# Editing a nanobody against the flagellar secretion chaperone FliS

Target, FliS from Rhodobacterales: MTISLARSRYRQAEAVGHPRIDDPHEVISVTLRELHRSLDVMVAARAKDRLPPEEHSSRALTAIYILQSSLDMERGADIAELLMQLYEFARQQVLASIRKDESALLVEARDSIADILEAWRGIGPQVKGQGK

Starting nanobody, numbered sequentially along the chain: QVQLVESGGGLVQAGGSLRLSCAASGYTSGIFAIGWFRQAPGKEREGVAAMISPLDSTLYADSVKGRFTISRDKGKNTVYLQMDSLKPEDTATYYCAAGTLVGFYLSYDQWGQGTQVTVSS

In silico complex, binder last:
């Protein structure tokens, strides 16, 4: 279900029919990149004492929903719980920014997502076969 | 490619303490976690503790929670495992490892050589 929403959004966002939409790892990679981009826009706007365009907050919340919904809490155990908490931290900072709370920790949220994205590895044959 | 070197193992009496060090060198980009693992003879390797890059989060196995503390130095090139209230059951070879995210799980592809911890009763 969550993967289907992400696939629909990515087909709409891609100018050309990108081939890897059905790959769950690529869906997560694209979602993380979009979230990082939206957070970066929000950070930049805050640095200039401006509100970001409203669409970036909405994109960020949608991305976080997809990422939280994609976690396999049964098989992921401690790591899935950790990622859930990191995504929830980011969600709370986006919500605070929407409420115009100047203390929102947007830089910390962005940097946390960047760490996850940098560590995220997409290798077809090395994936444990979770797709079985 | 990152290289990991453990140190600080040794022989200690039950109730004692040891501090293990994991020094990381080389290419560290993309590392999500530095974890400590242990393996006793004839048993499967098990996770002990992990230092997670975002927000310096930490994870502990239930069997060591409250007794072991993972930490990192200011340069973030060395991760420590402080082991207090050691028990004979903690006797094992201890390894540090660097992890990345593969799918929805951590994959630990780079391992140190291990350091022996022996806790006598």
């Amino acid at each position: 279900m969550t993967i289907s929403l992400a696939r629909s959004r990515y087909r709409q966002a891609e100018a050309v029919g990108h081939p890897r939409i059905d790959d769950p790892h690529e869906v997560i990679s694209v979602t993380l990149r979009e979230l990082h981009r939206s957070l970066d826009v929000m950070v930049a706007a805050r640095a200039k004492d401006r509100l970001p365009p409203e669409e970036h907050s909405s994109r960020a919340l949608t991305a976080i929903y997809i990422l939280q919904s994609s976690l396999d809490m049964e098989r992921g155990a401690d790591i899935a719980e950790l990622l859930m908490q990191l995504y929830e931290f980011a969600r709370q900072q986006v919500l605070a920014s929407i409420r115009k709370d100047e203390s929102a920790l947007l830089v910390e949220a962005r940097d946390s997502i960047a760490d996850i994205l940098e560590a995220w590895r997409g290798i077809g044959p090395q994936v444990k076969g979770q797709g079985k | 490619q990152v290289q990991l070197v453990e140190s600080g193992g040794g022989l200690v009496q039950a109730g004692g303490s040891l501090r293990l060090s994991c020094a990381a060198s080389g290419y560290t980009s993309g590392i999500f976690a530095i974890g400590w693992f242990r393996q006793a003879p004839g048993k499967e390797r098990e996770g002990v503790a992990a230092m997670i890059s975002p927000l310096d989060s930490t994870l502990y196995a239930d069997s060591v929670k409250g007794r072991f503390t993972i930490s990192r130095d200011k340069g973030k090139n060395t991760v420590y495992l402080q082991m207090d209230s050691l028990k004979p059951e903690d006797t094992a070879t201890y390894y540090c490892a660097a992890g990345t995210l593969v799918g929805f799980y951590l994959s630990y592809d780079q391992w140190g050589q291990g350091t022996q911890v022996t806790v006598s009763s």

Whether an edit strengthens, weakens or maintains binding is computed rather than measured, as is every structure.

## CDR2 and the target's acidic side chains

Round 1: what does S53→K in the binder's CDR2 do?

Prediction: The edit is computed to be favorable. Serine rests against the target's D115; lysine keeps that contact and adds a salt bridge to E118. A long, positive side chain probably suits this acidic patch. Binder L59 also meets target D78, and the variant becomes the current lead.

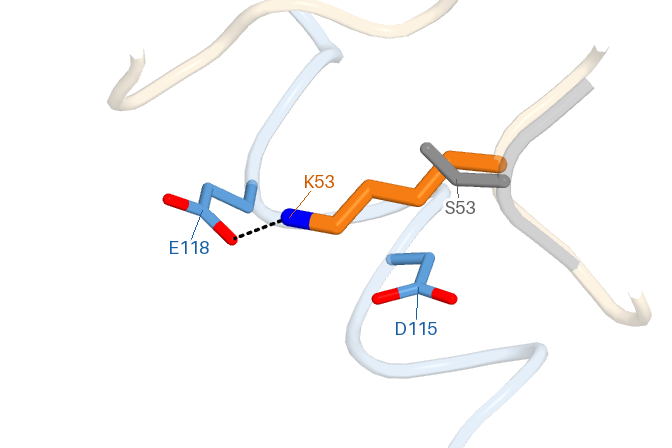
S53→K beside target D115 and E118, with the old side chain gray, the new one orange and target residues blue. These views use one predicted model apiece and draw its polar contacts as dashes; the discussion ignores those that don't recur across predictions.

## Across the CDR loops

Round 2: how does the current lead respond to S29→G in CDR1 with G103→D and F104→Y in CDR3?

Prediction: Predicted affinity rises, and all three edits carry forward. In a shifted pose, Y104 retains phenylalanine's packing on target L71 and W120, adds L83 and hydrogen-bonds to S70. D103 only grazes target H25 and W120, while G29 gives up serine's hydrogen bond to E118. Tyrosine's contacts offer a plausible explanation, but its contribution is not isolated.

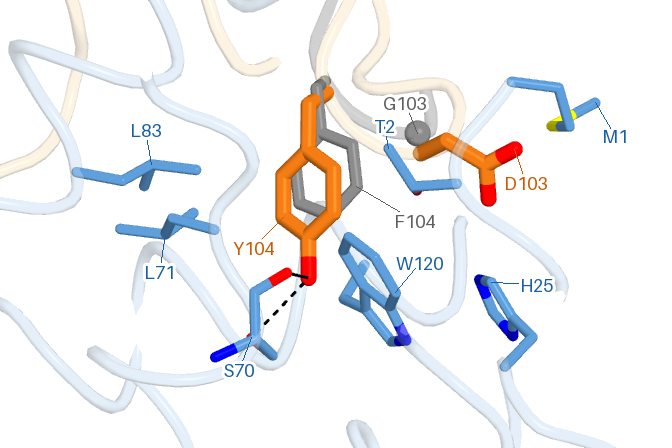
F104→Y and G103→D with target H25, S70, L71, L83 and W120.

Round 3: what comes of S57→I in CDR2?

Prediction: Computed binding is essentially unchanged, so the current lead stays. Serine touches target L82, whereas isoleucine spans L82 and L86, and binder F32 now reaches L82 too. The extra hydrophobic contact brings no clear benefit.

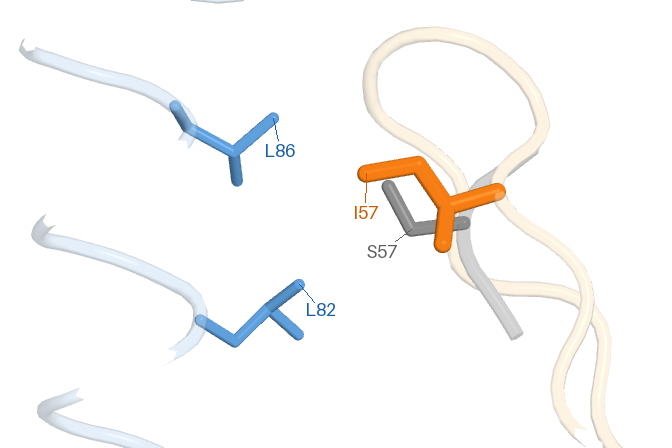
S57→I beside target L82 and L86.

Round 4: what happens with G29→D, L101→E and Y104→F together?

Prediction: This is a far poorer predicted binder, with no reliable pose, and it is set aside. In the current lead, G29 brushes target E118, L101 lies against A119 and Y104 bonds to S70. The edits put one negative charge near an acidic residue and another at a nonpolar contact, and remove the bonding hydroxyl. Any of these could contribute.

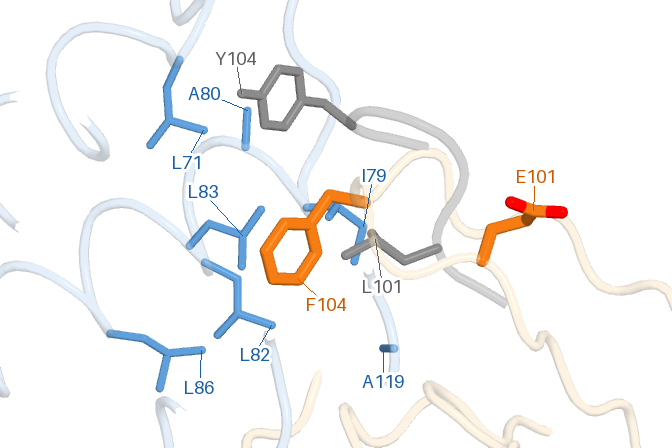
Y104→F and L101→E laid onto the earlier pose, near target L71, I79, L83 and A119.

Round 5: how do I52→F and S57→I in CDR2 fare with S107→V in CDR3?

Prediction: The combination is a better predicted binder and becomes the current lead. F52 packs on target L82 as isoleucine did, I57 adds L86 to serine's L82 contact, and position 107 makes no lasting contact before or after.

The pose shifts: binder Y27 hydrogen-bonds to the target's G122 backbone, F32 gains L82 and L101 gains I79, while L55 leaves E108. Since S57→I alone was neutral, the gain seems to need at least one of the other edits.

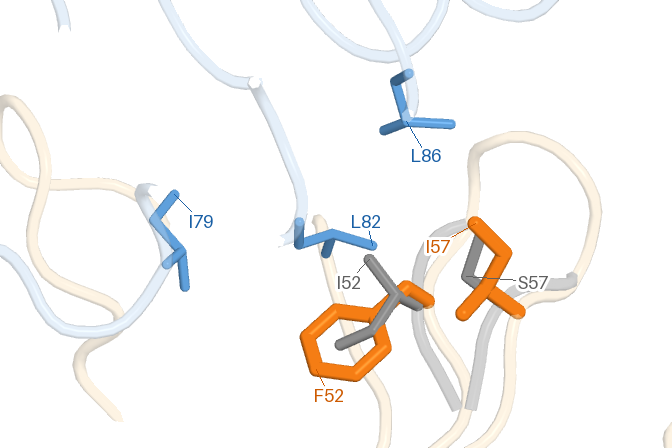
S57→I and I52→F with target I79, L82 and L86.

Round 6: where do Y27→I, D103→T and Y105→H take the design?

Prediction: Predicted affinity falls sharply, and the edits are dropped. Isoleucine cannot make Y27's hydrogen bond to target G122 and finds no stable contact. T103 skims H25 and W120 as aspartate did, plus I123; H105 skims R75 and I79, where tyrosine had no steady partner.

In the altered pose, binder V102 gains target I123 and Y104 bonds to the S70 backbone. Losing the Y27 bond may matter, but the three effects cannot be separated.

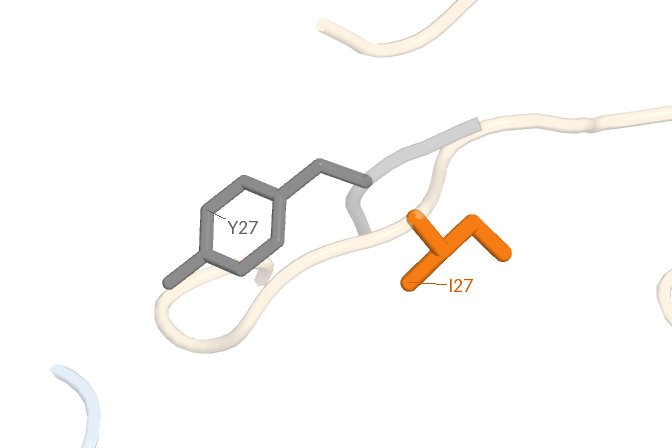
Y27→I with the old binder laid onto the new pose, where no target residue is close enough to be drawn.

Round 7: what about D103→S alone?

Prediction: It is computed to be strongly unfavorable and is not kept. Aspartate makes only glancing contact with target H25 and W120, and serine only with W120. Yet the pose moves, binder Y27 loses its bond to G122, and Y104 loses both its S70 bond and its L83 packing. Aspartate may act indirectly, perhaps by shaping CDR3.

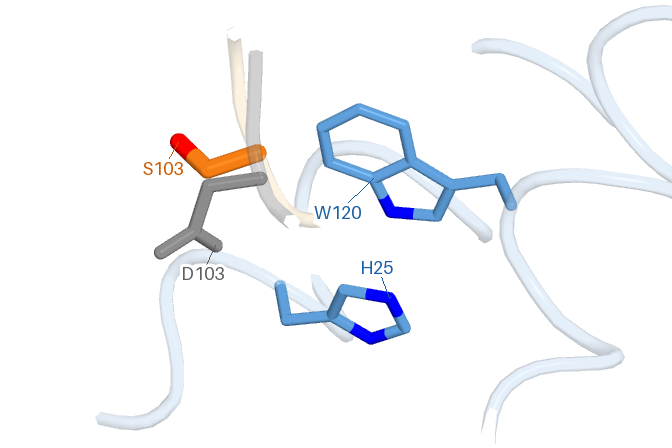
D103→S beside target H25 and W120.

## Hydrophobic contacts and their neighbors

Round 8: what is the effect of F32→D in CDR1 with P54→Y and L55→A in CDR2?

Prediction: Predicted affinity falls steeply, no dependable pose emerges, and the current lead stands. In that lead, F32 covers target I79, L82, I116 and A119; P54 meets L86, S112 and D115; and L55 meets L86, F89 and S112. A charge replacing the aromatic ring, a bulky group replacing proline and a shortened leucine could each disrupt this largely nonpolar surface.

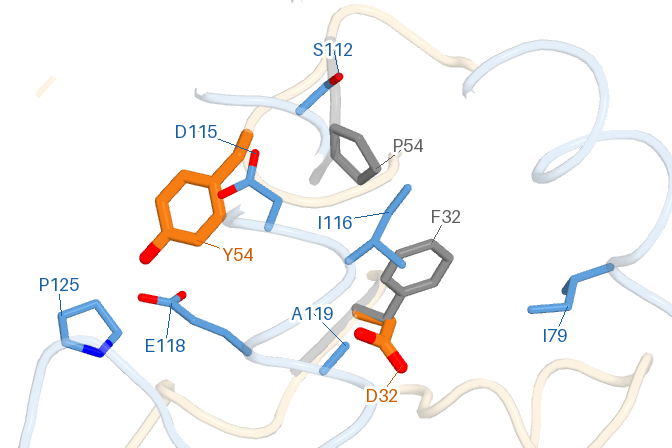
F32→D and P54→Y laid onto the earlier pose, near target I79, S112, D115, I116 and A119.

Round 9: how does L101→W in CDR3 perform?

Prediction: The variant is a much poorer predicted binder and is discarded. Leucine sits against target I79 and A119, while tryptophan yields no trustworthy pose. Both are hydrophobic, which suggests that size and shape matter here.

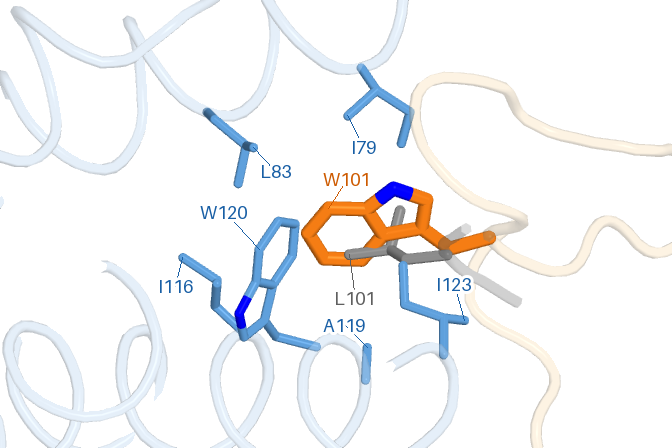
L101→W among target I79, L83, I116, A119, W120 and I123.

Round 10: what follows from D103→Y?

Prediction: This edit is computed to be very unfavorable, so aspartate stays. Tyrosine packs on target H25 and W120, which aspartate hardly reaches. However, the binder shifts, losing Y27's bond to G122 and L101's contact with I79. As with serine, replacing aspartate appears to unsettle contacts elsewhere, and fuller local packing does not compensate.

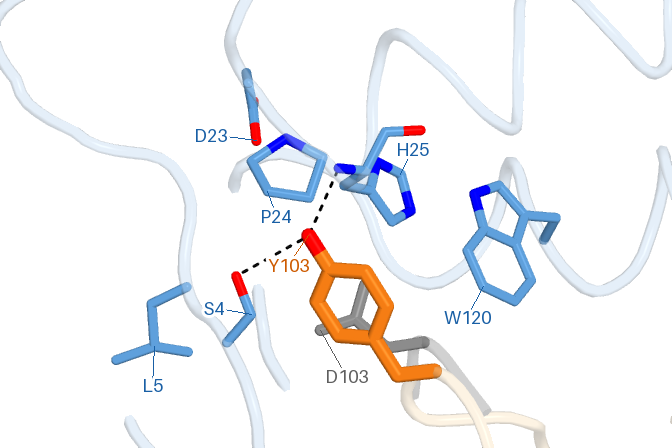
D103→Y with the old binder laid onto the new pose, near target D23, P24, H25 and W120.

Round 11: what does F32→L change?

Prediction: Predicted affinity falls a long way, and F32 is retained. Phenylalanine spans target I79, L82, I116 and A119; leucine keeps only A119. As the pose moves, binder L101 trades A119 for I123, and both the Y27 bond to G122 and the K53 salt bridge to E118 disappear. The broad ring probably helps seat the whole binder.

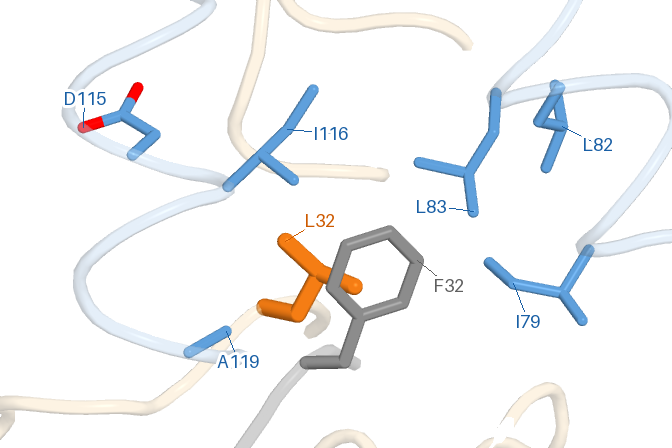
F32→L with target I79, L82, I116 and A119.

Round 12: and Y104→I?

Prediction: A far poorer predicted binder results, with no credible pose, and the current lead remains. Tyrosine lies against target L71, L83 and W120 while bonding to S70. Isoleucine has neither the ring nor the hydroxyl, so nonpolar character alone seems insufficient.

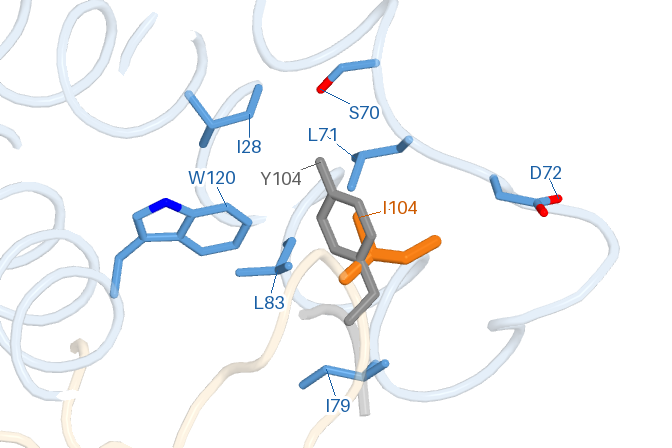
Y104→I near target S70, L71, L83 and W120.

Round 13: how does the design take L101→R?

Prediction: The edit is computed to be highly unfavorable and is left behind. No reliable pose replaces the one in which leucine touches target I79 and A119. Arginine is long and charged and, like tryptophan, probably fits poorly where a compact nonpolar side chain sits.

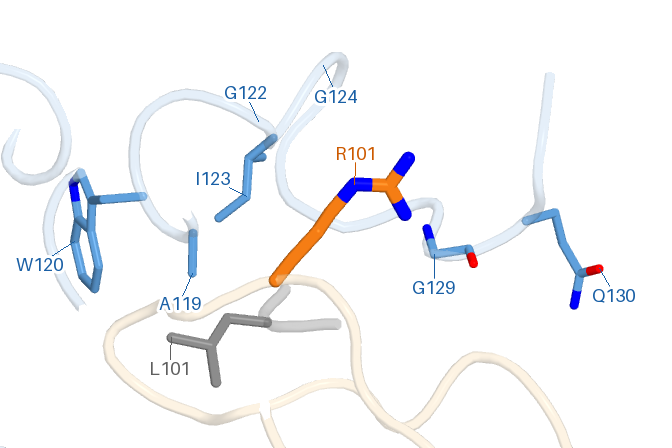
L101→R near target A119, W120, G122 and I123.

Round 14: what do P54→S, L101→M and D103→Y do together?

Prediction: Predicted affinity falls heavily, the binder cannot be placed with confidence, and none is adopted. The edits replace proline against target L86, S112 and D115, leucine against I79 and A119, and aspartate near H25 and W120. D103→Y was already very unfavorable alone, so this says little about serine or methionine individually.

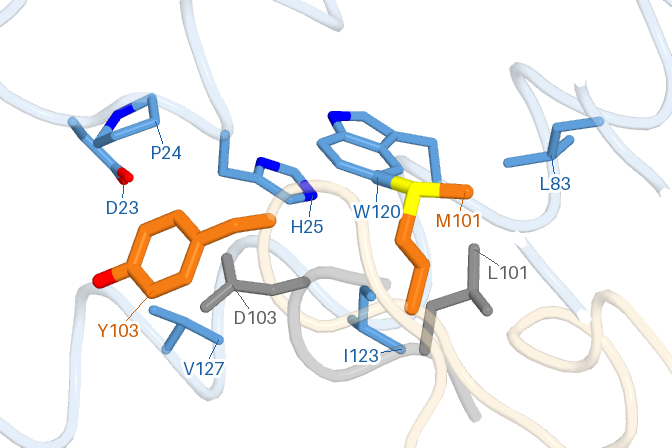
L101→M and D103→Y with target H25, L83, W120 and I123.

Round 15: what results from Y27→F, F32→R and Y104→F?

Prediction: The set is computed to be deeply unfavorable, gives no convincing pose and is not carried forward. Both tyrosines lose their hydroxyls; in the current lead they bond to target G122 and S70. Arginine brings charge to F32's nonpolar site among I79, L82, I116 and A119. Each is a possible cause.

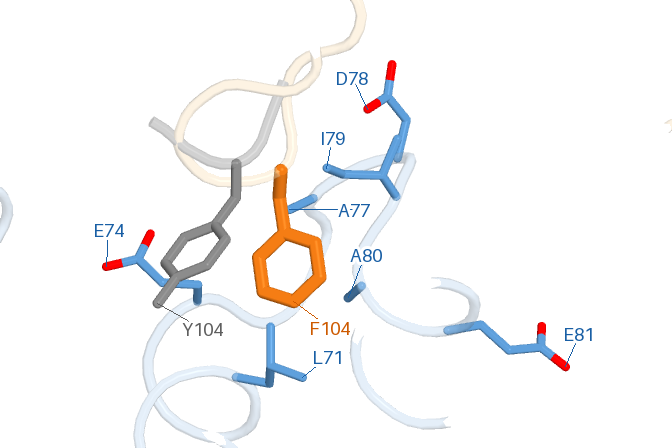
Y104→F laid onto the earlier pose, near target L71, A77, D78 and I79.

Round 16: what does L55→P in CDR2 bring?

Prediction: It makes a much poorer predicted binder with no dependable pose, so leucine stays. L55 packs on target L86, F89 and S112. Proline has less reach and, directly after binder P54, may also distort the loop.

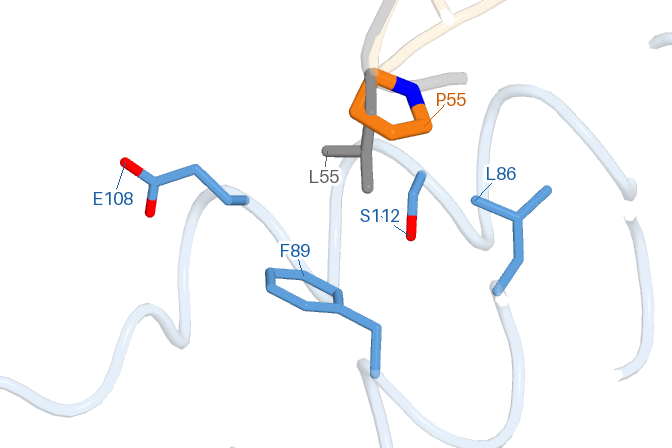
L55→P laid onto the earlier pose, near target L86, F89, E108 and S112.

## The interface as a whole

The best design is the lead from round 5, carrying S29→G, I52→F, S53→K, S57→I, G103→D, F104→Y and S107→V. It is a far better predicted binder than the start, with a confidently modelled interface.

Its sequence: QVQLVESGGGLVQAGGSLRLSCAASGYTGGIFAIGWFRQAPGKEREGVAAMFKPLDITLYADSVKGRFTISRDKGKNTVYLQMDSLKPEDTATYYCAAGTLVDYYLVYDQWGQGTQVTVSS

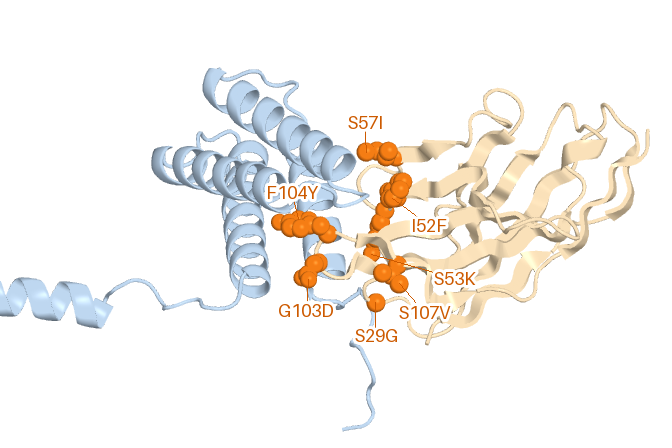
The whole final complex, with the target pale blue, the binder pale orange and side chains that differ from the start as orange spheres.

What does FliS want from a binder? The predictions favor well-fitted nonpolar side chains on its hydrophobic surface: a broad aromatic ring at binder position 32 over target I79, L82, I116 and A119, leucine at 101 against I79 and A119, and leucine at 55 against L86 and F89. Binder P54, F52, I57 and L106 extend this packing, though none has an individually demonstrated benefit.

They also favor a few polar contacts: lysine at 53 paired with target E118, and tyrosine at 104, bonding to S70 while packing on L71, L83 and W120. Binder Y27 bonds to the G122 backbone, but was never edited alone. Aspartate at 103 is preferred over serine or tyrosine despite its faint contacts.

The predictions argue against shrinking the rings at 32 or 104, placing bulk or charge at 101, and putting proline at 55. They also caution against choosing an edit just for added contact, which can accompany no computed gain or a large loss.